# Editing a minibinder against a Roadblock/LAMTOR2 domain protein

Target, a Roadblock/LAMTOR2 domain-containing protein from Betaproteobacteria: MTASRIAHSLQEMLDSTPGVTGCALVDGSSGLVWHRCGQETDNGEPLWEAAVDYWRLHGRLQHHFSSLGDLGAAVMYHRDGILAILPCLREPDLLVVCRADHQAVDWRLWQRRIAALAQDVRSML

Starting binder, 65 residues: MSDDVTLIVFLSEEGGAALVAFSIDEDGVERFSFLPMSEEEANDLVNRPEDWEDDPRVQEALSQL

In silico complex, binder last:
């Protein structure tokens, strides 16, 4: 029941955010995909492996960010667009990973939608 | 070479940002450069995906690898 609610919320986020072509909720510690919507992978590259790799890089570089505070987003330029990784929850370590084509995305809107998703996910835990 | 380089913009929740260039060389050695920037600069870079290769901040990060 609650898993269906989170899947619906992800689809709503995707449908209401121009420029985002696919997204997933990913366990940051394991890479396990909890839910996914839209375009999942392009030519076989799995989103959860990419998210784990980039999140681990952030953790290894945390000492460079110590004066900047907590990481709010990682945005990567990839072959045909952008891969963006934002935290959903810190405990458990859950990430929202999305793909965006060559269009500008309103990333502040995306962050607000993730905050709303986090409330739904937190209520399920 | 360019296939082995990952470009990432990190944005802090508190308004700081950095551009990181990251690669793994032939021997498996990880190399990175870290270029701090303002939130405004980071947002400008993130919103210009088609021009990122020509951006002078990207070129600076790549040169420091």
């Amino acid at each position: 029941m609650t898993a269906s609610r989170i899947a619906h919320s992800l689809q709503e986020m995707l449908d209401s955010t121009p420029g985002v072509t696919g997204c997933a909720l990913v366990d940051g510690s394991s890479g396990l995909v909890w839910h996914r919507c839209g375009q999942e992978t392009d030519n076989g590259e799995p989103l959860w492996e990419a998210a784990v790799d980039y999140w681990r890089l952030h953790g290894r570089l945390q000492h460079h960010f110590s004066s900047l505070g907590d990481l709010g987003a990682a945005v990567m330029y990839h072959r045909d667009g952008i891969l963006a990784i934002l935290p959903c929850l810190r405990e458990p370590d859950l990430l929202v990973v999305c793909r965006a084509d060559h269009q500008a995305v309103d990333w502040r809107l995306w962050q607000r939608r993730i905050a709303a998703l986090a409330q739904d996910v937190r209520s399920m835990l | 070479m360019s296939d082995d380089v990952t470009l990432i913009v990190f944005l802090s929740e508190e308004g700081g940002a950095a551009l990181v260039a990251f690669s793994i060389d032939e021997d498996g050695v990880e190399r990175f450069s870290f270029l701090p920037m303002s939130e405004e600069e980071a947002n400008d870079l993130v919103n210009r995906p088609e021009d990122w290769e020509d951006d002078p901040r990207v070129q600076e990060a790549l040169s420091q690898l």

The site combined an exposed strand of the target, G72 to H78, with a neighboring helical face bearing L57, L61 and F65. The binder's first strand paired with the target strand through the backbones of L7, V9 and L11, while its F22, F32 and F34 lay against the helical face.

All structures and binding outcomes here were computed, and only experiments could confirm them. Each round edited the incumbent, the best binder so far, and was judged against it.

## Round 1: E13W+F32I+P49H

E13W+F32I+P49H made the binder less likely to bind, by the model. Its loop residue 13 gave up a salt bridge with target R90 and gained contact with target G72 and Q111. Binder I32 kept the old contacts, but H49 lost target Y77 and I82. Either loss may have outweighed the gains.

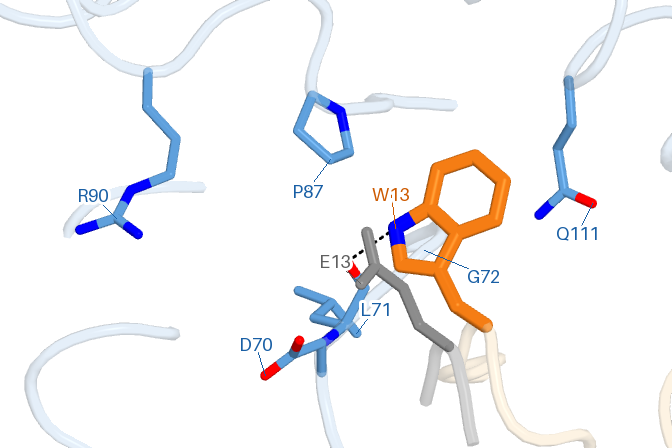
E13W near target D70, R90 and Q111, with the old side chain gray, the new one orange and target residues blue. Only one of the repeated predictions is pictured each time, with dashes for its possible hydrogen bonds; the text counts only contacts that most of the models share.

## Round 2: I8E+E14L+F22L+P49N

With I8E+E14L+F22L+P49N, predicted binding became far less likely. No reliable complex emerged, so the new contacts were unknown. Binder I8 had rested on target Y54 and M76, and burying a charge there was one plausible cost.

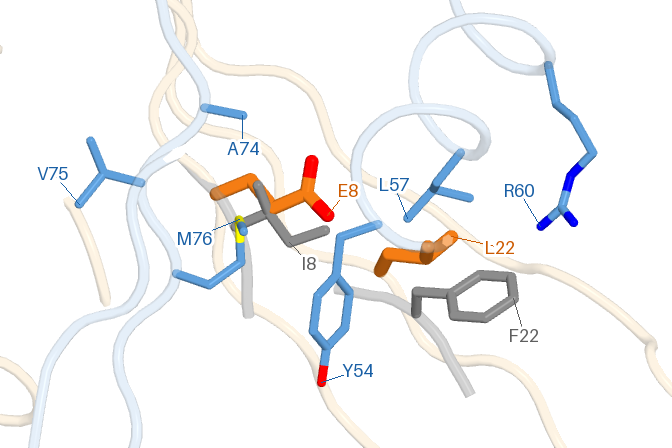
I8E and F22L near target Y54, L57 and M76.

## Round 3: F10V

The model rated F10V more likely to bind, and it became the incumbent. On the binder's first strand, phenylalanine had touched target H58, F65, L71 and A74, whereas valine touched only F65. Elsewhere, binder E39 gained a salt bridge with target R108. The ring may have fitted awkwardly despite its broad contact.

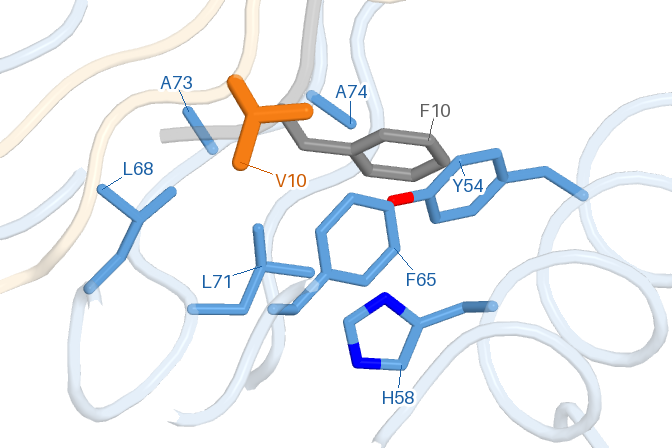
F10V near target H58, F65, L71 and A74.

## Round 4: E13Q+F22T+L45F

E13Q+F22T+L45F lowered the modelled likelihood of binding. Binder Q13 removed a like-charge pairing with target D70, and F45 settled against target Y77. However, binder T22 no longer reached target L57, and W52 lost target Y77. Shedding this nonpolar contact perhaps cost more than the charge relief returned.

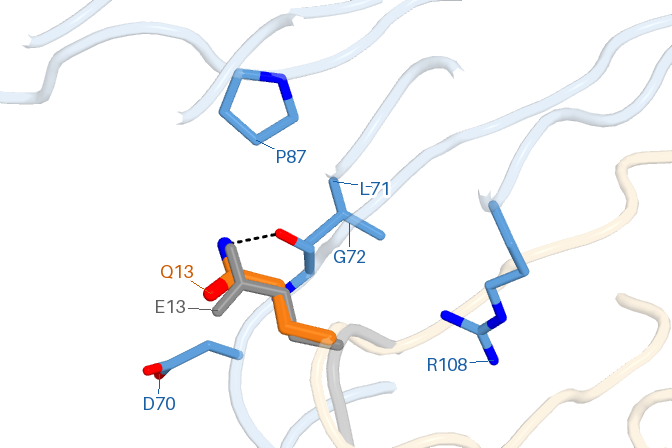
E13Q near target D70 and L71.

## Round 5: M1K+S12K+E30R+P49F

Binding was far less likely for M1K+S12K+E30R+P49F, by the model, which could not place the binder with confidence. Binder S12 had hydrogen-bonded to the backbone of target L68, and E30 had formed a salt bridge with target R60. Reversing that charge could have turned attraction into repulsion, though the edit was not tested alone.

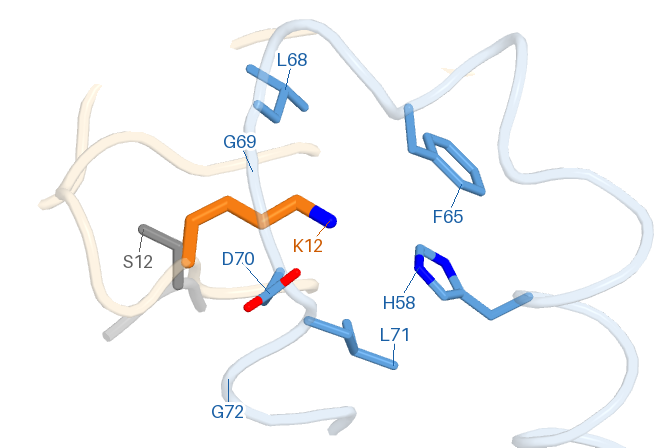
S12K near target F65, L68 and D70.

## Round 6: A17I+F22A+F34L+V46K

A17I+F22A+F34L+V46K came out far less likely to bind in the model. Binder A22 lost target L57, L34 kept only target F65, and K46 abandoned target V75 and W107. Binder I17 still only grazed target L68. Nonpolar cover thus shrank over both the helical face and the strand, a likely reason for the drop.

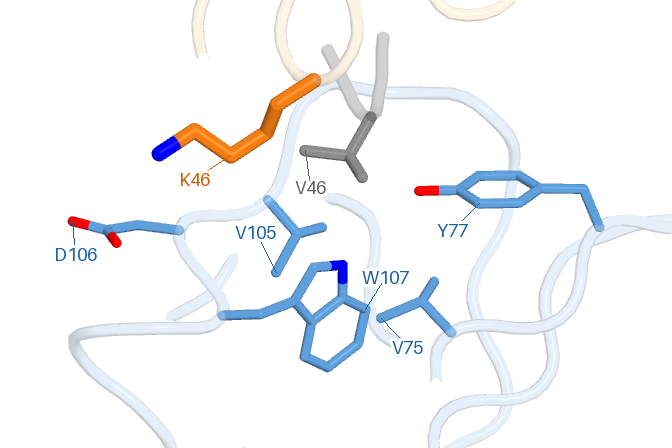
V46K near target V75, Y77 and W107.

## Round 7: V10R+S12Y+P36L+S63A

By the model, V10R+S12Y+P36L+S63A was more likely to bind, and all four edits were carried forward. Binder R10 kept target F65, added L71 and hydrogen-bonded to H58 and Q62. Arginine's flexible stem and polar tip seemed suited to this mixed surface.

Binder Y12 spread across target F65 and the L68 to L71 stretch, where serine had mainly engaged L68. Binder L36 also reached target F65, while A63 made no lasting contact. The gain belonged to the set as a whole.

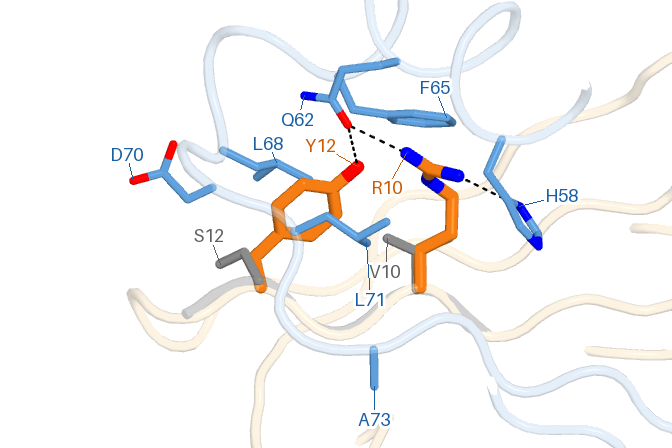
S12Y and V10R near target H58, Q62, F65, L68 and L71.

## Round 8: V9I+E14A+F22I+E39L

The computed chance of binding fell with V9I+E14A+F22I+E39L. Binder I9 kept its backbone pairing but lost contact with target Y77, and I22 still touched target L57. Binder A14 lost the hydrogen bond to target D70, and L39 forfeited the salt bridge with target R108. These polar links may have been worth keeping.

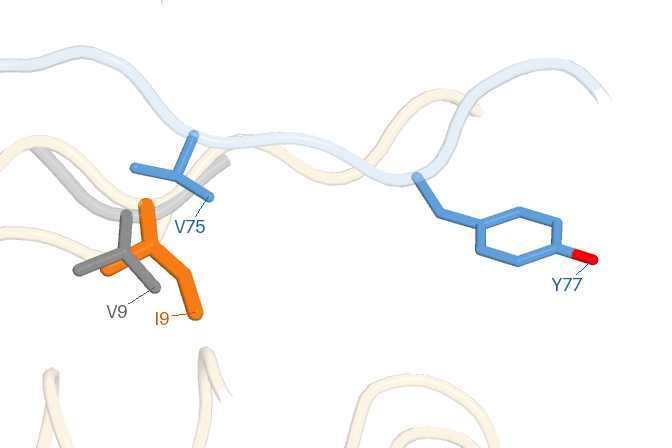
V9I near target V75 and Y77.

## Round 9: S2P+F22Y+N43Q

S2P+F22Y+N43Q yielded a binder the model considered more likely to bind, and it took over as incumbent. Binder Y22 lay on target L57 as phenylalanine had, P2 stayed clear of the target, and Q43 only brushed target R108. The contacts did not explain the gain.

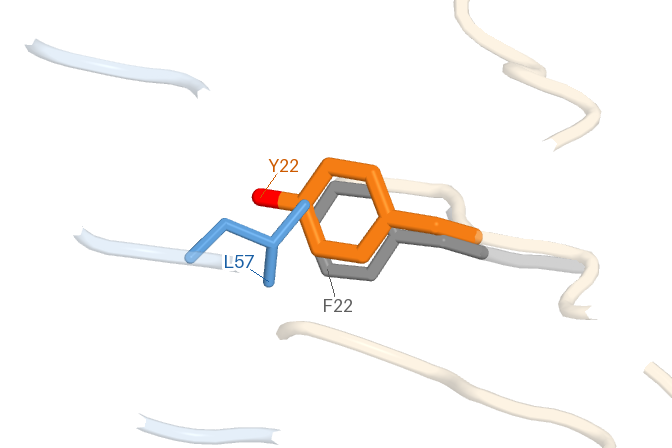
F22Y near target L57.

## Round 10: L7I+I8V+E14P+A18V

L7I+I8V+E14P+A18V was predicted to be far less likely to bind. Binder I7 added contact with target Y77, and V18 stayed on target F65. But the shorter V8 lost target H58, P14 lost the bond to target D70, and binder R10 and Y12 both released target Q62. The first strand had apparently become less well seated.

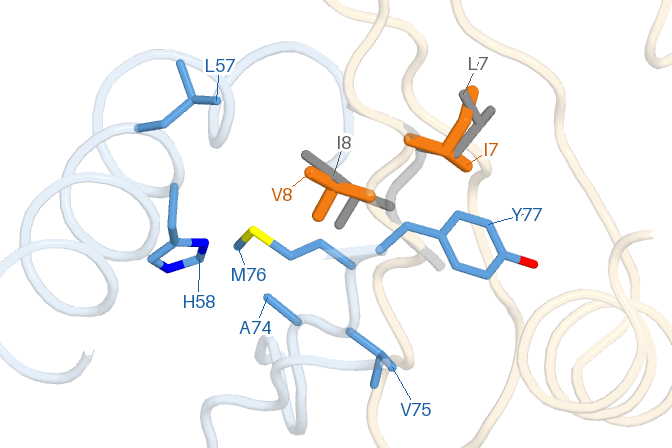
I8V and L7I near target H58, M76 and Y77.

## Round 11: E14G+A17G+L36I

After E14G+A17G+L36I, the model found binding far less likely. Binder I36 added target L68 to F65 and G17 still skimmed L68, but G14 lost target D70. The backbone bond from binder L7 to target Y77 also disappeared. Glycines add flexibility, so they may have loosened the turn following the pairing strand.

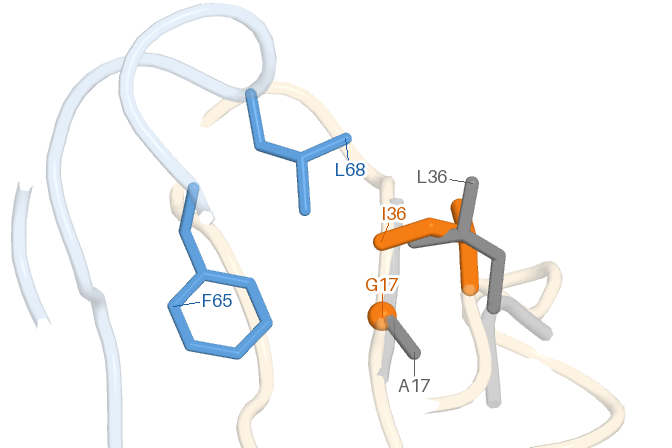
L36I and A17G near target F65 and L68.

## Round 12: R10F+L11F+Y12S+E39D

R10F+L11F+Y12S+E39D left the binder far less likely to bind, by the model. Restoring binder F10 and S12 removed the hydrogen bonds to target H58 and Q62 and much of the loop contact. Binder F11 extended to target V75 and W107, and D39 preserved the salt bridge. The result was consistent with round 7, though F11 clouded the comparison.

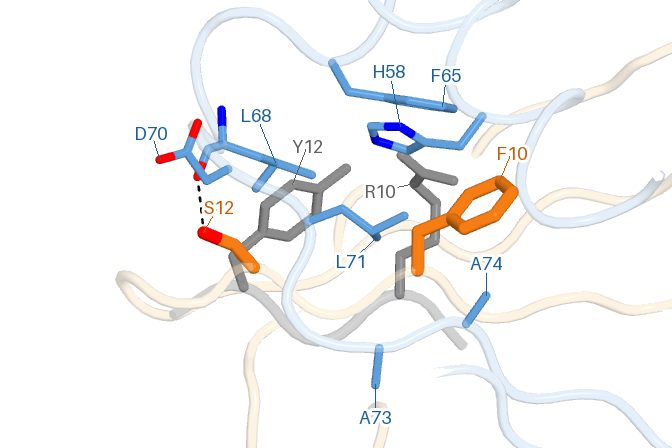
Y12S and R10F near target H58, F65, L68 and L71.

## Round 13: I8A+Y22T+E39R+W52R

The modelled odds of binding dropped steeply with I8A+Y22T+E39R+W52R. Binder A8 traded target H58 for Y54, and T22 hardly reached target L57. Binder R39 lost the salt bridge with target R108, while R52 lost tryptophan's hold on target Y77, H78, R79 and H102. Both new arginines replaced partners of target arginines, so repulsion may have contributed.

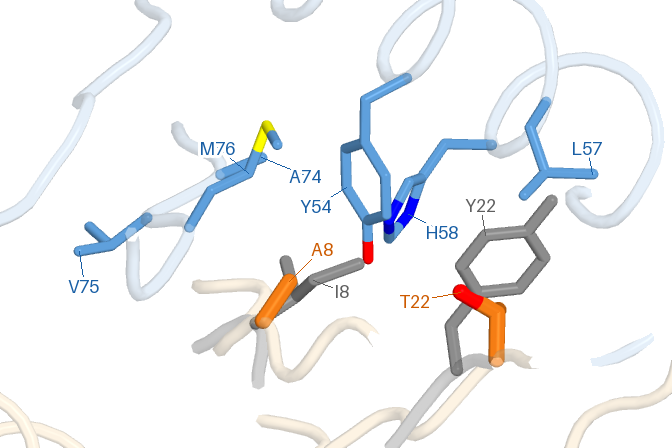
I8A and Y22T near target Y54, L57, H58 and M76.

## Round 14: L11V+F34H+E39D

For L11V+F34H+E39D, the prediction was a far lower likelihood of binding. Binder V11 kept its backbone pairing and added target W107, and D39 still paired with target R108. The more polar H34 lost target L61 and H64, and binder L7 lost its bond to target Y77. Weaker cover of the helical face was one possible cause.

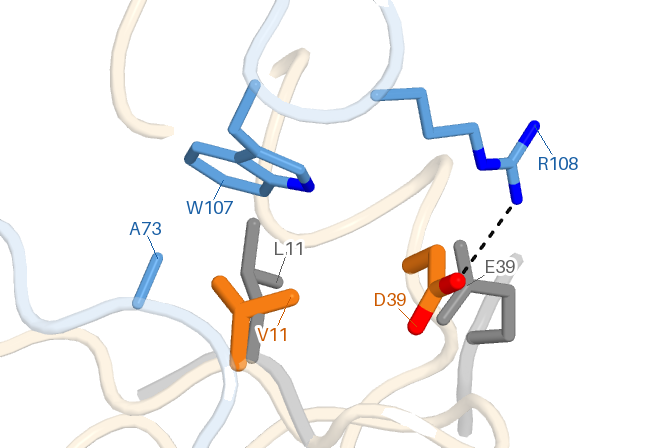
L11V and E39D near target A73, W107 and R108.

## Round 15: L11W

L11W alone made binding far less likely in the model. The binder's backbone still paired with target G72 and A73, but the side chain left A73 for V75 and W107. Binder Y12 lost its bond to target Q62, and E14 its bond to target D70. The new side chain probably shifted its neighbors, suggesting that this position needed a particular shape.

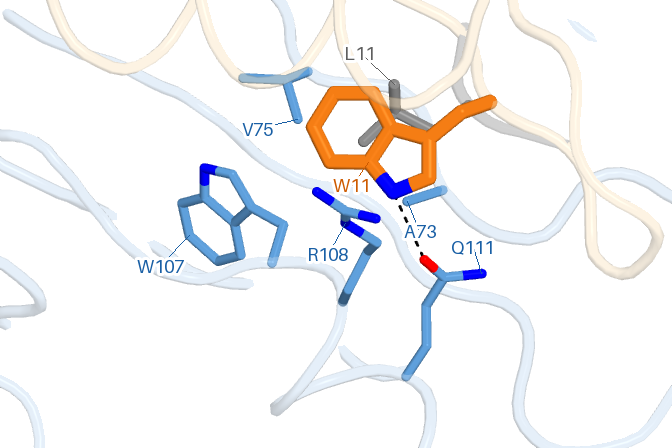
L11W near target A73, V75 and W107.

## Round 16: T6S+L11F+Y12P

The model judged T6S+L11F+Y12P far less likely to bind. Binder S6 lost target M76 and H78, while F11 added target V75, R108 and Q111. Binder P12 kept only target L68 and R108 from tyrosine's broad footprint. Proline also lacks a backbone NH and may have distorted the strand's end.

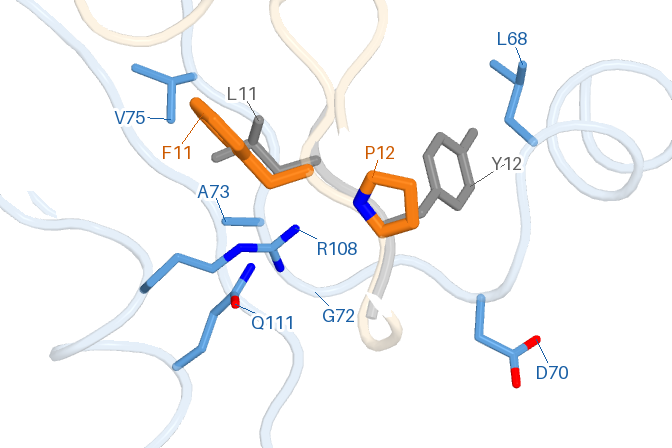
Y12P and L11F near target L68, D70, A73 and V75.

## The resulting design

The best design was the incumbent from round 9, predicted to be far more likely to bind than the start, with a confidently modelled interface. It carried S2P+F10R+S12Y+F22Y+P36L+N43Q+S63A.

Final binder: MPDDVTLIVRLYEEGGAALVAYSIDEDGVERFSFLLMSEEEAQDLVNRPEDWEDDPRVQEALAQL

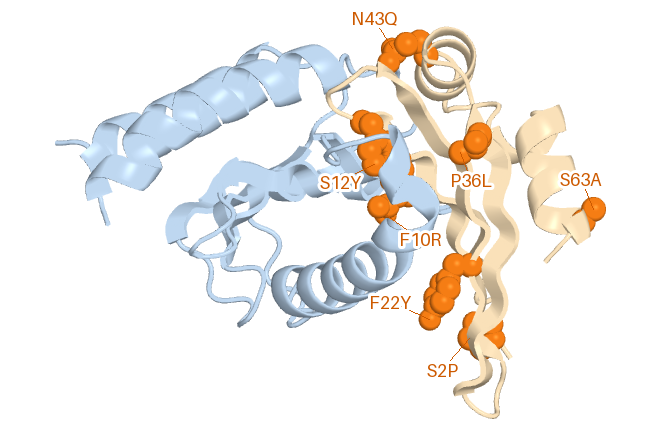
The final complex, with the target pale blue, the binder pale orange and side chains that differ from the start as orange spheres.

## What the target wanted

The predictions favored a binder strand paired with target G72 to Y77 through L7, V9 and L11, with I8 resting on target M76. At binder position 10, valine beat phenylalanine, and the best design used arginine to reach target H58 and Q62. Beside it, tyrosine at 12 covered the target's L68 to L71 stretch. Leucine was preferred at 11, although only tryptophan was tested there alone.

On the target's helical face, the model favored nonpolar cover: an aromatic at binder 22 on L57, F32 and F34 on L61, and F34 and L36 on F65. Around the rim, it favored keeping binder E30 and E39 opposite target R60 and R108, E14 bonded to the backbone of target D70, and W52 beside target Y77.

Designs fared worse when they put positive charge opposite the target's arginines, shrank the binder's aromatic side chains on the helical face, or placed glycine or proline at the end of the pairing strand. Those edits came in groups, so their individual costs remained uncertain.